Researcher: How does a nanobody grip a helical surface where positive and negative side chains lie among hydrophobic ones? Any charge it covers needs a partner to make up for the water displaced. The target is an RNA 2',3'-cyclic phosphodiesterase from Candidatus Bathyarchaeota archaeon, and the nanobody is numbered straight along its chain.

Target sequence: MEDVLRVFLAVDFPDGDAKRRVIKVQESLFETDADIKPVEPENLHITLRFLGEIEKDLVERVKVELTKISFQPFNVLFEGVGVFPDLKRINVVWIGIVEGNVELLDLYGKINQALARCGLPPERRGFSPHLTIARVRSRKNIEKLSRRVVELRDVKVGGFVVDSFKLKKSTLTPRGPIYNTLLEVPALK

Starting nanobody: QVQLVESGGGLVQAGGSLRLSCAASRSTLKILLMGWYRQAPGKQRELVADIFSRGTTLYADSVKGRFTIARDNAKNTAYLQMNSLKPEDTAVYYCNAELGGIDSIQLWGQGTQVTVSS

Predicted starting complex, target first:
């Protein structure tokens, strides 16, 4: 029996018109014939914090502290395709967040305080929330992908109301990751 | 002059099944997605299911596990298999297709009545 879980904190992307538009963006990336793995619709999310592999006892303590967090619901809006690390070396394709960044940063801060009470130190790098939509598996047609990303730099996909965040477990399978919710923390109201 | 031809509606007892079909006529534009919306009397039209050209599907929560959408790209036809039907599924079901890319053109069928009796 394994004593550790691979876990992260996230806001899940709900079904609706915005998700339909994200899938359209993914389809546009596929037209380049680049070697990319799309994020499956059920796996779309904004990562708040990745915790890595932590012991099950620590997961339980984290759950207790996370339930103490209070936050108001807020809107997020997504616009513009970007990449990590840059257009010459594309590894990750994402859609940017143009509304809700202040609220996400505030929530991130509350999460970091809760995790510090569990002995997990805050991340030292800045928080840069985004929606990952695809990962690049090889350099095949990478120049075509780069041009398509530039064409999509102003695409608007809408958004949703953030009314909860989740602690999620990631299990790697041959077909990709499977995510399971370990805890959902609702916003106030 | 692309047209959507719907079929398969009707009256069925609760717990029963129906299969809707929607065929798009020939088009020079790529059919990006096909799907169904439904509208019950006095309610807003709501998404039921979508299927994209590469097979990605989306379902309304109310139909997950009961309805299945499939697509035959060679025939430009989508199918909605509706199992375990409930009276709450009673509505006019409208086929929807989107042509082109990001700035797509939407097409709607005339609708087909599905009535589920208790």
């Amino acid at each position: 029996m394994e004593d550790v879980l691979r876990v992260f904190l996230a806001v899940d992307f709900p079904d609706g018109d915005a998700k339909r538009r994200v899938i359209k963006v993914q389809e546009s990336l596929f037209e380049t014939d680049a070697d990319i793995k799309p994020v499956e619709p059920e796996n779309l999310h904004i990562t708040l914090r990745f915790l890595g592999e932590i012991e099950k006892d620590l997961v339980e303590r984290v759950k207790v502290e996370l339930t103490k967090i209070s936050f108001q619901p807020f809107n997020v809006l997504f616009e513009g395709v970007g990449v990590f690390p840059d257009l010459k070396r594309i590894n990750v394709v994402w859609i940017g967040i143009v509304e809700g960044n202040v609220e996400l940063l505030d929530l991130y801060g509350k999460i970091n305080q809760a995790l510090a009470r569990c002995g997990l130190p805050p991340e030292r790098r800045g928080f840069s929330p985004h929606l990952t939509i695809a990962r690049v598996r090889s350099r095949k047609n990478i120049e075509k992908l780069s041009r398509r990303v530039v064409e999509l730099r102003d695409v608007k996909v809408g958004g949703f109301v953030v009314d909860s965040f989740k602690l999620k477990k990631s299990t790697l399978t041959p077909r990709g990751p499977i995510y399971n919710t370990l805890l959902e923390v609702p916003a106030l109201k | 002059q692309v047209q959507l031809v719907e079929s398969g509606g009707g009256l069925v007892q609760a717990g029963g099944s129906l299969r809707l079909s929607c065929a798009a006529s020939r088009s020079t534009l790529k059919i990006l997605l096909m799907g169904w919306y439904r509208q019950a009397p006095g309610k807003q039209r709501e998404l039921v299911a979508d299927i994209f050209s590469r097979g990605t599907t989306l379902y309304a929560d109310s139909v997950k596990g009961r309805f299945t959408i499939a697509r035959d790209n060679a025939k430009n036809t989508a199918y909605l298999q509706m199992n375990s039907l409930k009276p709450e599924d009673t509505a006019v079901y409208y086929c929807n297709a989107e042509l082109g890319g990001i700035d797509s053109i939407q097409l709607w069928g005339q609708g087909t009545q599905v009535t589920v009796s208790s």

Modeller: The site includes the target's basic R20 and K24, acidic E27 and E31, and nonpolar I23, V25, F30 and P41. Every structure and outcome here is a computational prediction, untested by experiment. Each candidate is compared with the working design, the best one so far.

Researcher: Does F52->A, in the binder's CDR2, favour or disfavour binding?

Modeller: It strongly disfavours predicted binding. The F52 ring lies against the target's R20, I23 and E27, and with alanine the model cannot place the binder reliably. A methyl group probably leaves too much of that surface uncovered, so F52 stays.

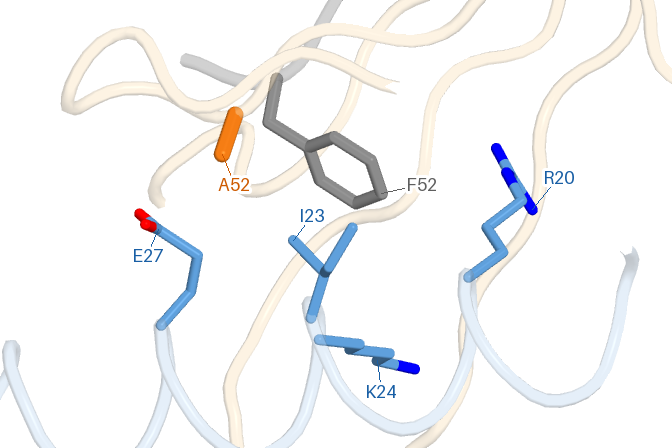
F52->A near target R20, I23, K24 and E27, with the old side chain gray, the new one orange and target residues blue. Here and below, any dashes link polar atoms that lie close in one sampled model; the discussion ignores those that don't recur across predictions.

Researcher: Does S53->R + L58->D, both in CDR2, tighten or loosen the complex?

Modeller: It loosens the modelled complex greatly and is dropped. Binder S53 hydrogen-bonds to target E27, while L58 rests on R20, I23 and P41. No dependable pose remains, and this pair alone cannot show which replacement is responsible.

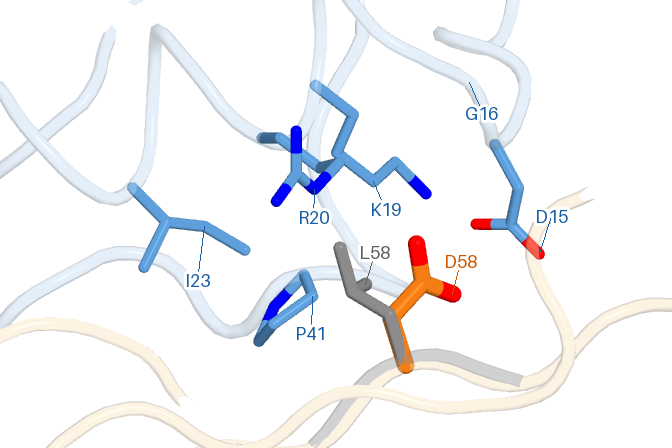
L58->D laid onto the earlier design's pose, near target R20, I23 and P41.

Researcher: Is L58->D by itself favourable or unfavourable?

Modeller: Very unfavourable in the prediction, again with no settled pose. Aspartate might seem a partner for target R20, but it probably brings a charge against nonpolar I23 and P41, where leucine fits. This replacement is enough to account for the previous loss, and L58 stays.

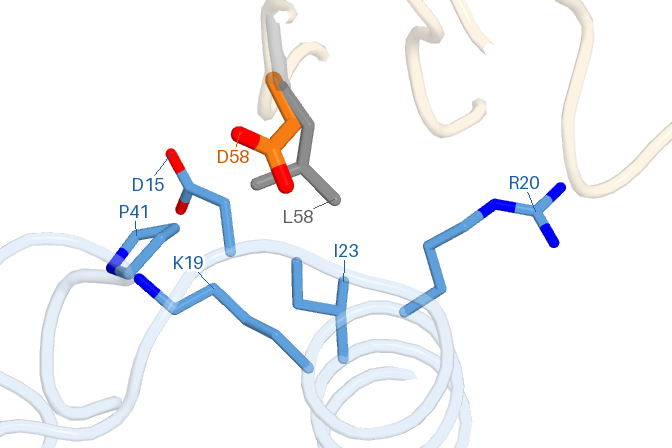
L58->D laid onto the earlier design's pose, beside target K19, R20, I23 and P41.

Researcher: Is S53->K expected to increase affinity?

Modeller: No change is expected, so the working design stands. The serine's hydrogen bond to target E27 disappears, and lysine finds no lasting contact despite the opposite charge nearby. That hydrogen bond seems to be worth little.

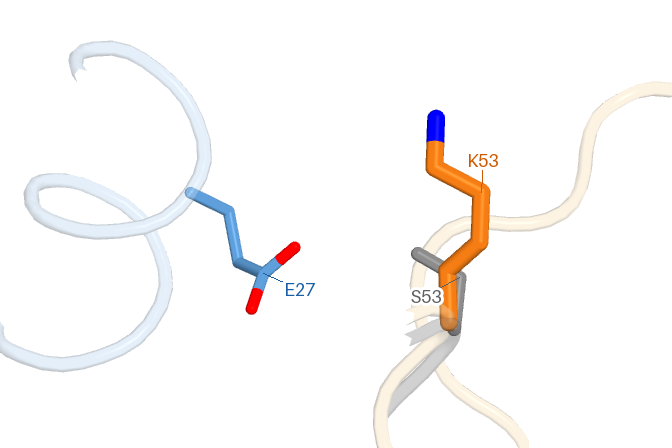
S53->K with target E27.

Researcher: Is binding lower or higher after Y59->Q in CDR2?

Modeller: Predicted binding is essentially the same, and the replacement is not kept. The tyrosine only grazes target D15, and glutamine makes no consistent contact. This position appears to lie at the margin of the interface.

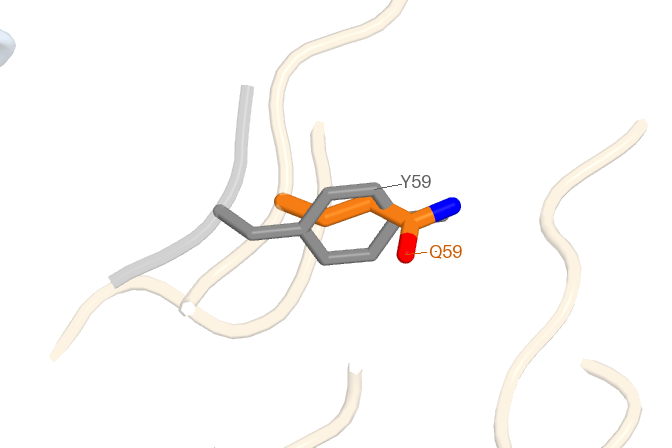
Y59->Q, with no target residue close enough to be drawn.

Researcher: Does L33->H + E98->K, in CDR1 and CDR3, bind more tightly than the working design?

Modeller: No, predicted binding is far weaker, and both are discarded. Binder L33 just brushes target R20 and K24, while E98 forms salt bridges with both. The variant has no trustworthy pose. Putting lysine opposite two positive residues is the likely problem, though the histidine may contribute.

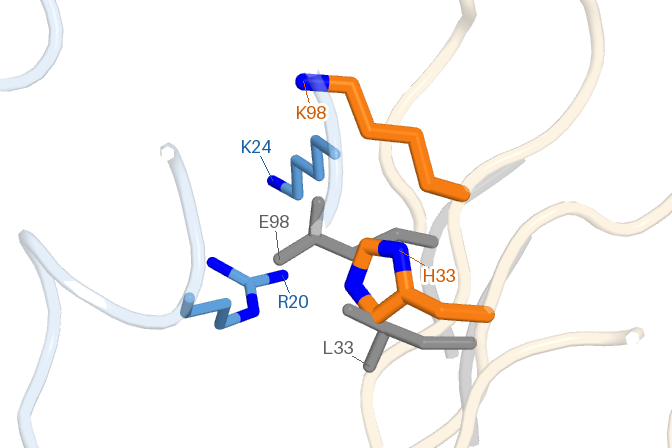
L33->H + E98->K with target R20 and K24.

Researcher: Does R54->A in CDR2 favour or disfavour binding?

Modeller: The model strongly disfavours it, so R54 stays. The arginine lies along target E27 and F30, and with alanine the binder's placement becomes uncertain. Alanine presumably offers too little here, having neither much surface nor a polar group for the glutamate.

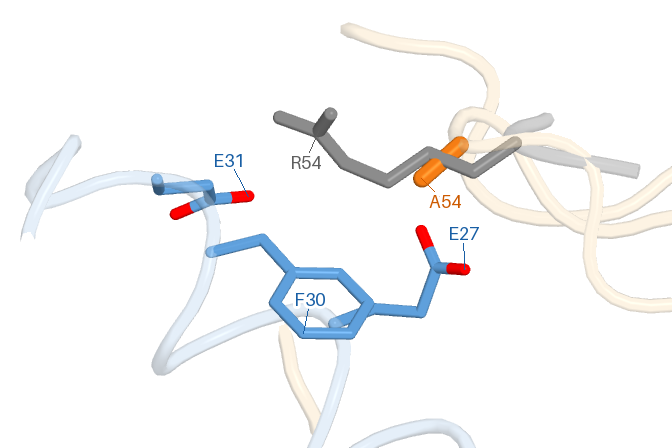
R54->A near target E27, F30 and E31.

Researcher: Does D50->W, also in CDR2, tighten or loosen the complex?

Modeller: It loosens the computed complex, plainly though less severely, and is rejected. Binder D50 forms a salt bridge with target R20. Tryptophan can stack on arginine, but no convincing pose emerges. Both the lost charge and the added bulk could matter.

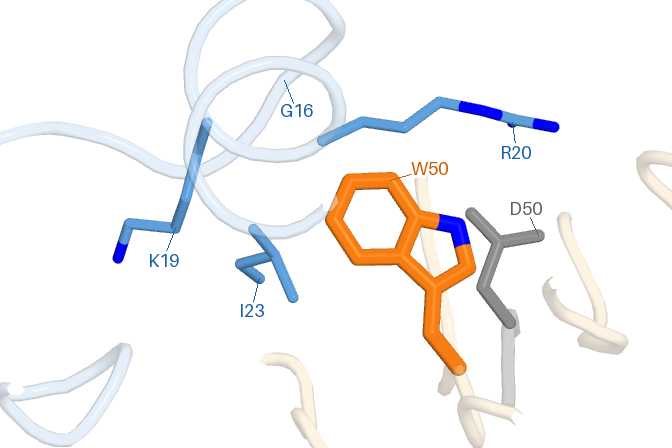
D50->W near target K19, R20 and I23.

Researcher: Is L32->Y + D50->E, in CDR1 and CDR2, favourable or unfavourable?

Modeller: Highly unfavourable as modelled, and neither is kept. Binder L32 sits against target K24 and E27, D50 pairs with R20, and the variant lacks a reliable pose. The ring may crowd the helix, or the longer acid may misplace its charge. The two effects cannot be separated.

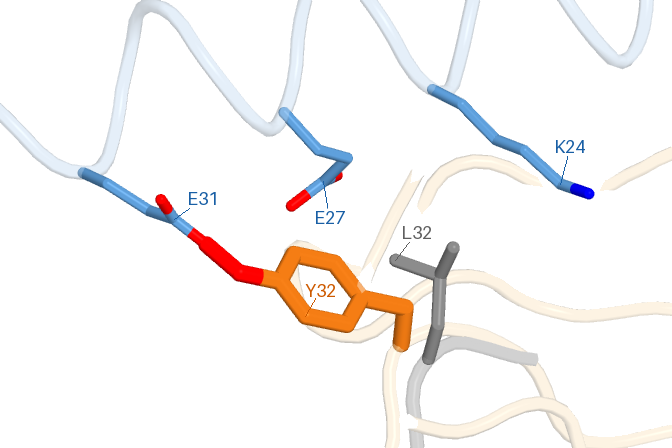
L32->Y near target K24, E27 and E31.

Researcher: Is L32->M + I102->V, in CDR1 and CDR3, expected to increase affinity?

Modeller: No, a large decrease is expected, so the working design is unchanged. L32 meets target K24 and E27, and I102 nestles against K24, V25 and V155. Both replacements remain hydrophobic, yet the model no longer settles on a pose. Shape may matter at either position, since methionine is more flexible and valine is a carbon shorter.

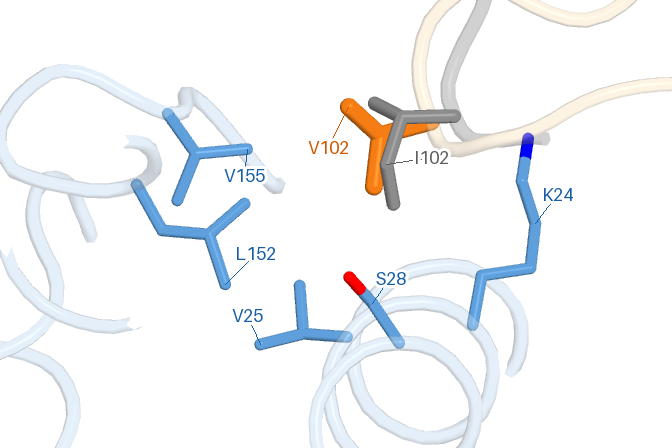
I102->V near target K24, V25, L152 and V155.

Researcher: Is binding lower or higher after R54->H + T56->V in CDR2?

Modeller: Much lower in the prediction, and the pair is set aside. R54 covers target E27 and F30, T56 touches I23 and P41, and the variant's placement is unreliable. Histidine changes reach and charge, while valine removes a hydroxyl at similar size. Either could be responsible.

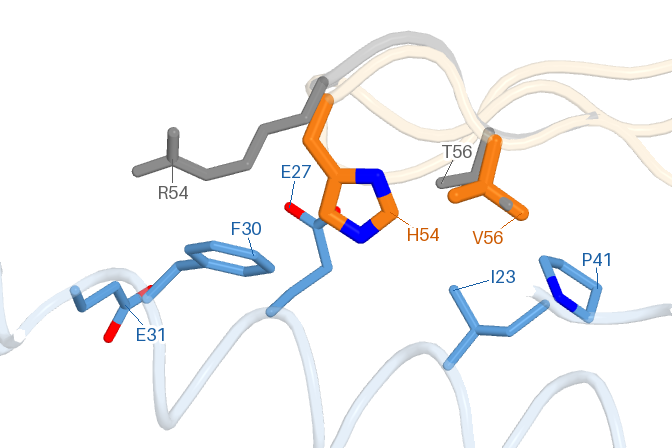
R54->H + T56->V laid onto the earlier design's pose, near target I23, E27, F30 and P41.

Researcher: Does the L32->I variant bind more tightly than the working design?

Modeller: Yes, it is predicted to bind far more tightly, and it becomes the working design. Isoleucine keeps the contact with target K24 but loses that with E27, and binder L58 slips off R20. These contacts do not explain the gain. Branching nearer the backbone might steady CDR1, but that is conjecture.

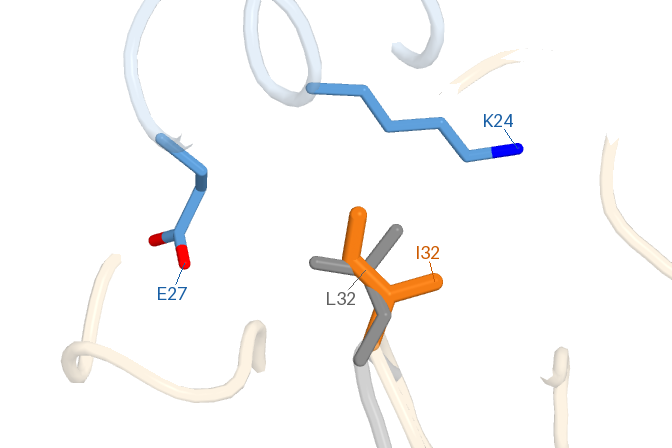
L32->I with target K24 and E27.

Researcher: Does S53->Y favour or disfavour binding?

Modeller: It favours predicted binding and joins I32 in the working design. The serine's hydrogen bond to target E27 gives way to a glancing contact, while neighbouring binder F52 now also reaches K24. The benefit may be indirect, through the way the loop presents F52.

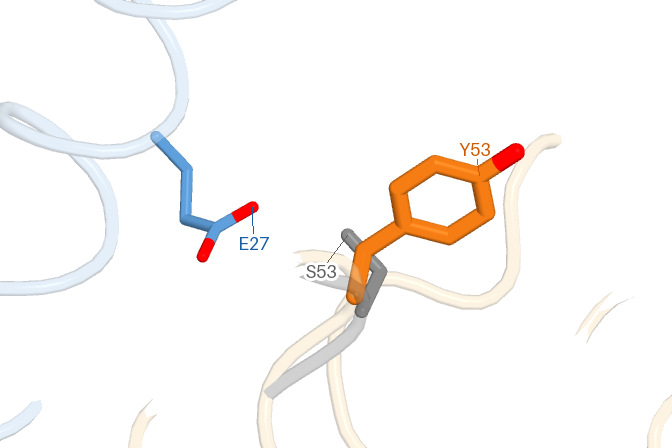
S53->Y with target E27.

Researcher: Does L33->E tighten or loosen the complex?

Modeller: It loosens the modelled complex sharply and is not adopted. Leucine only skims target R20, and glutamate leaves no dependable pose, although the target is positive there. The binder's D50 and E98 already pair with R20, so another acid may crowd them or be costly to bury.

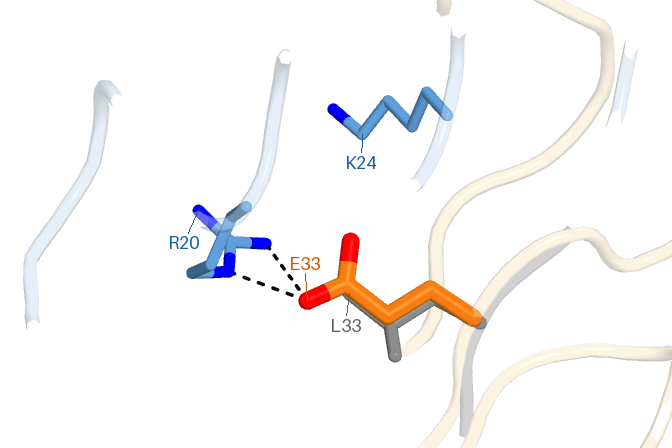
L33->E near target R20 and K24.

Researcher: Is L33->V + R54->S favourable or unfavourable?

Modeller: Favourable in the prediction, and both enter the working design. V33 lightly touches target R20 and now K24. S54 retains the arginine's backbone hydrogen bond to E27 and its contact with F30, and trades packing on E27 for a side-chain hydrogen bond. That bond is a plausible source of the gain, but valine may share the credit.

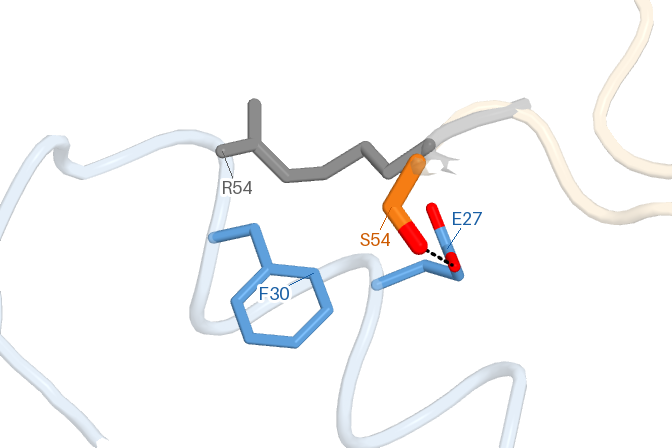
R54->S with target E27 and F30.

Researcher: Is S54->I expected to increase affinity?

Modeller: No, a large decrease is expected, and S54 stays. Isoleucine keeps the backbone hydrogen bond and lies against target E27 and F30, and binder Y53 even gains a backbone hydrogen bond to E27. But the serine hydroxyl's bond is gone. Together with the alanine result, this suggests that E27 prefers a polar neighbour here.

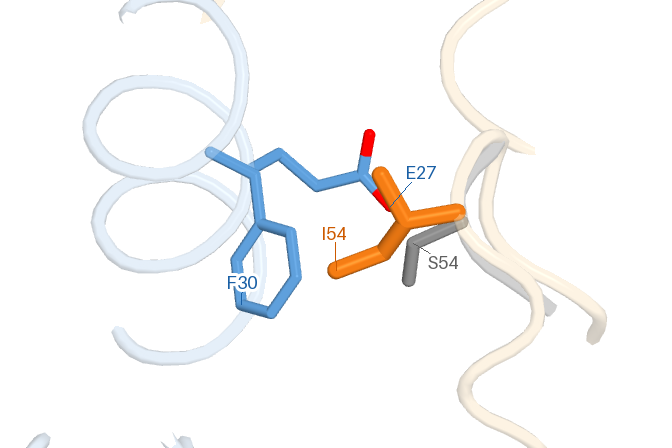
S54->I with target E27 and F30.

Researcher: Is binding lower or higher after Y53->F?

Modeller: Neither, as computed binding is essentially the same, and Y53 is retained. Both rings make only slight contact with target E27. The tyrosine's hydroxyl looks dispensable, so its earlier benefit probably comes from the ring.

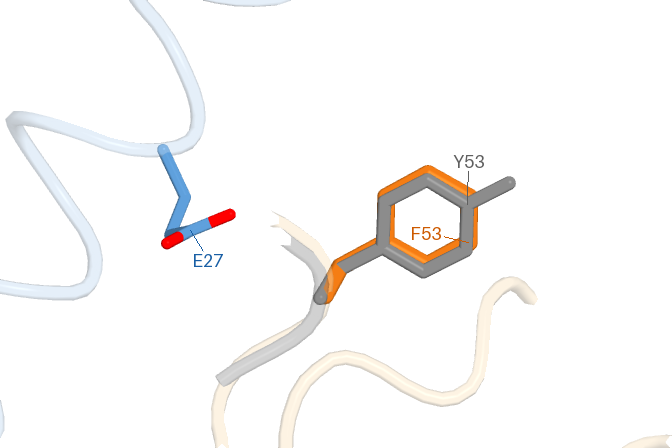
Y53->F with target E27.

Researcher: Does S104->R, in CDR3, bind more tightly than the working design?

Modeller: No, the model makes binding far weaker, and S104 stays. The serine hydrogen-bonds to target K24, and with arginine there is no reliable pose. A long, positive side chain probably both repels that lysine and crowds it.

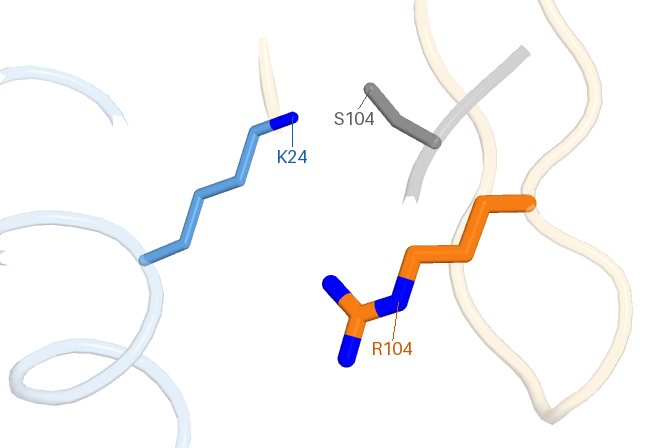
S104->R with target K24.

Researcher: Which design comes out best overall?

Modeller: The one carrying L32->I + L33->V + S53->Y + R54->S. It is predicted to bind far better than the start, with a confidently modelled interface in which I32 touches both target K24 and E27.

Final nanobody: QVQLVESGGGLVQAGGSLRLSCAASRSTLKIIVMGWYRQAPGKQRELVADIFYSGTTLYADSVKGRFTIARDNAKNTAYLQMNSLKPEDTAVYYCNAELGGIDSIQLWGQGTQVTVSS

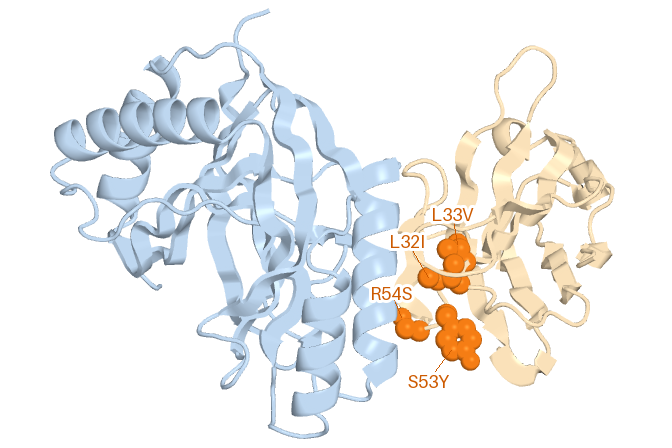
The whole final complex, with the target pale blue, the binder pale orange and side chains that differ from the start as orange spheres.

Researcher: What does this target want from a binder?

Modeller: The predictions favour matched charges around well-fitted hydrophobic side chains. Binder D50 and E98 meet target R20, with E98 and the small, polar S104 also engaging K24. Binder K30 pairs with E31, though no candidate probes that bridge.

For packing, they favour aromatic F52 across target R20, I23, K24 and E27, isoleucine at binder position 32, and L58 on I23 and P41. Binder T56 and I102 also pack on the target, but change only in pairs, so their individual needs are uncertain. An aromatic ring suits binder position 53, and serine at 54, introduced along with V33, supplies a hydroxyl to E27 while touching F30.

The predictions argue against stripping the ring from binder position 52, acids at 33 or 58, tryptophan at 50, and alanine or isoleucine at 54. They also discourage positive charge facing the target's R20 and K24, as with arginine at binder position 104 and probably lysine at 98.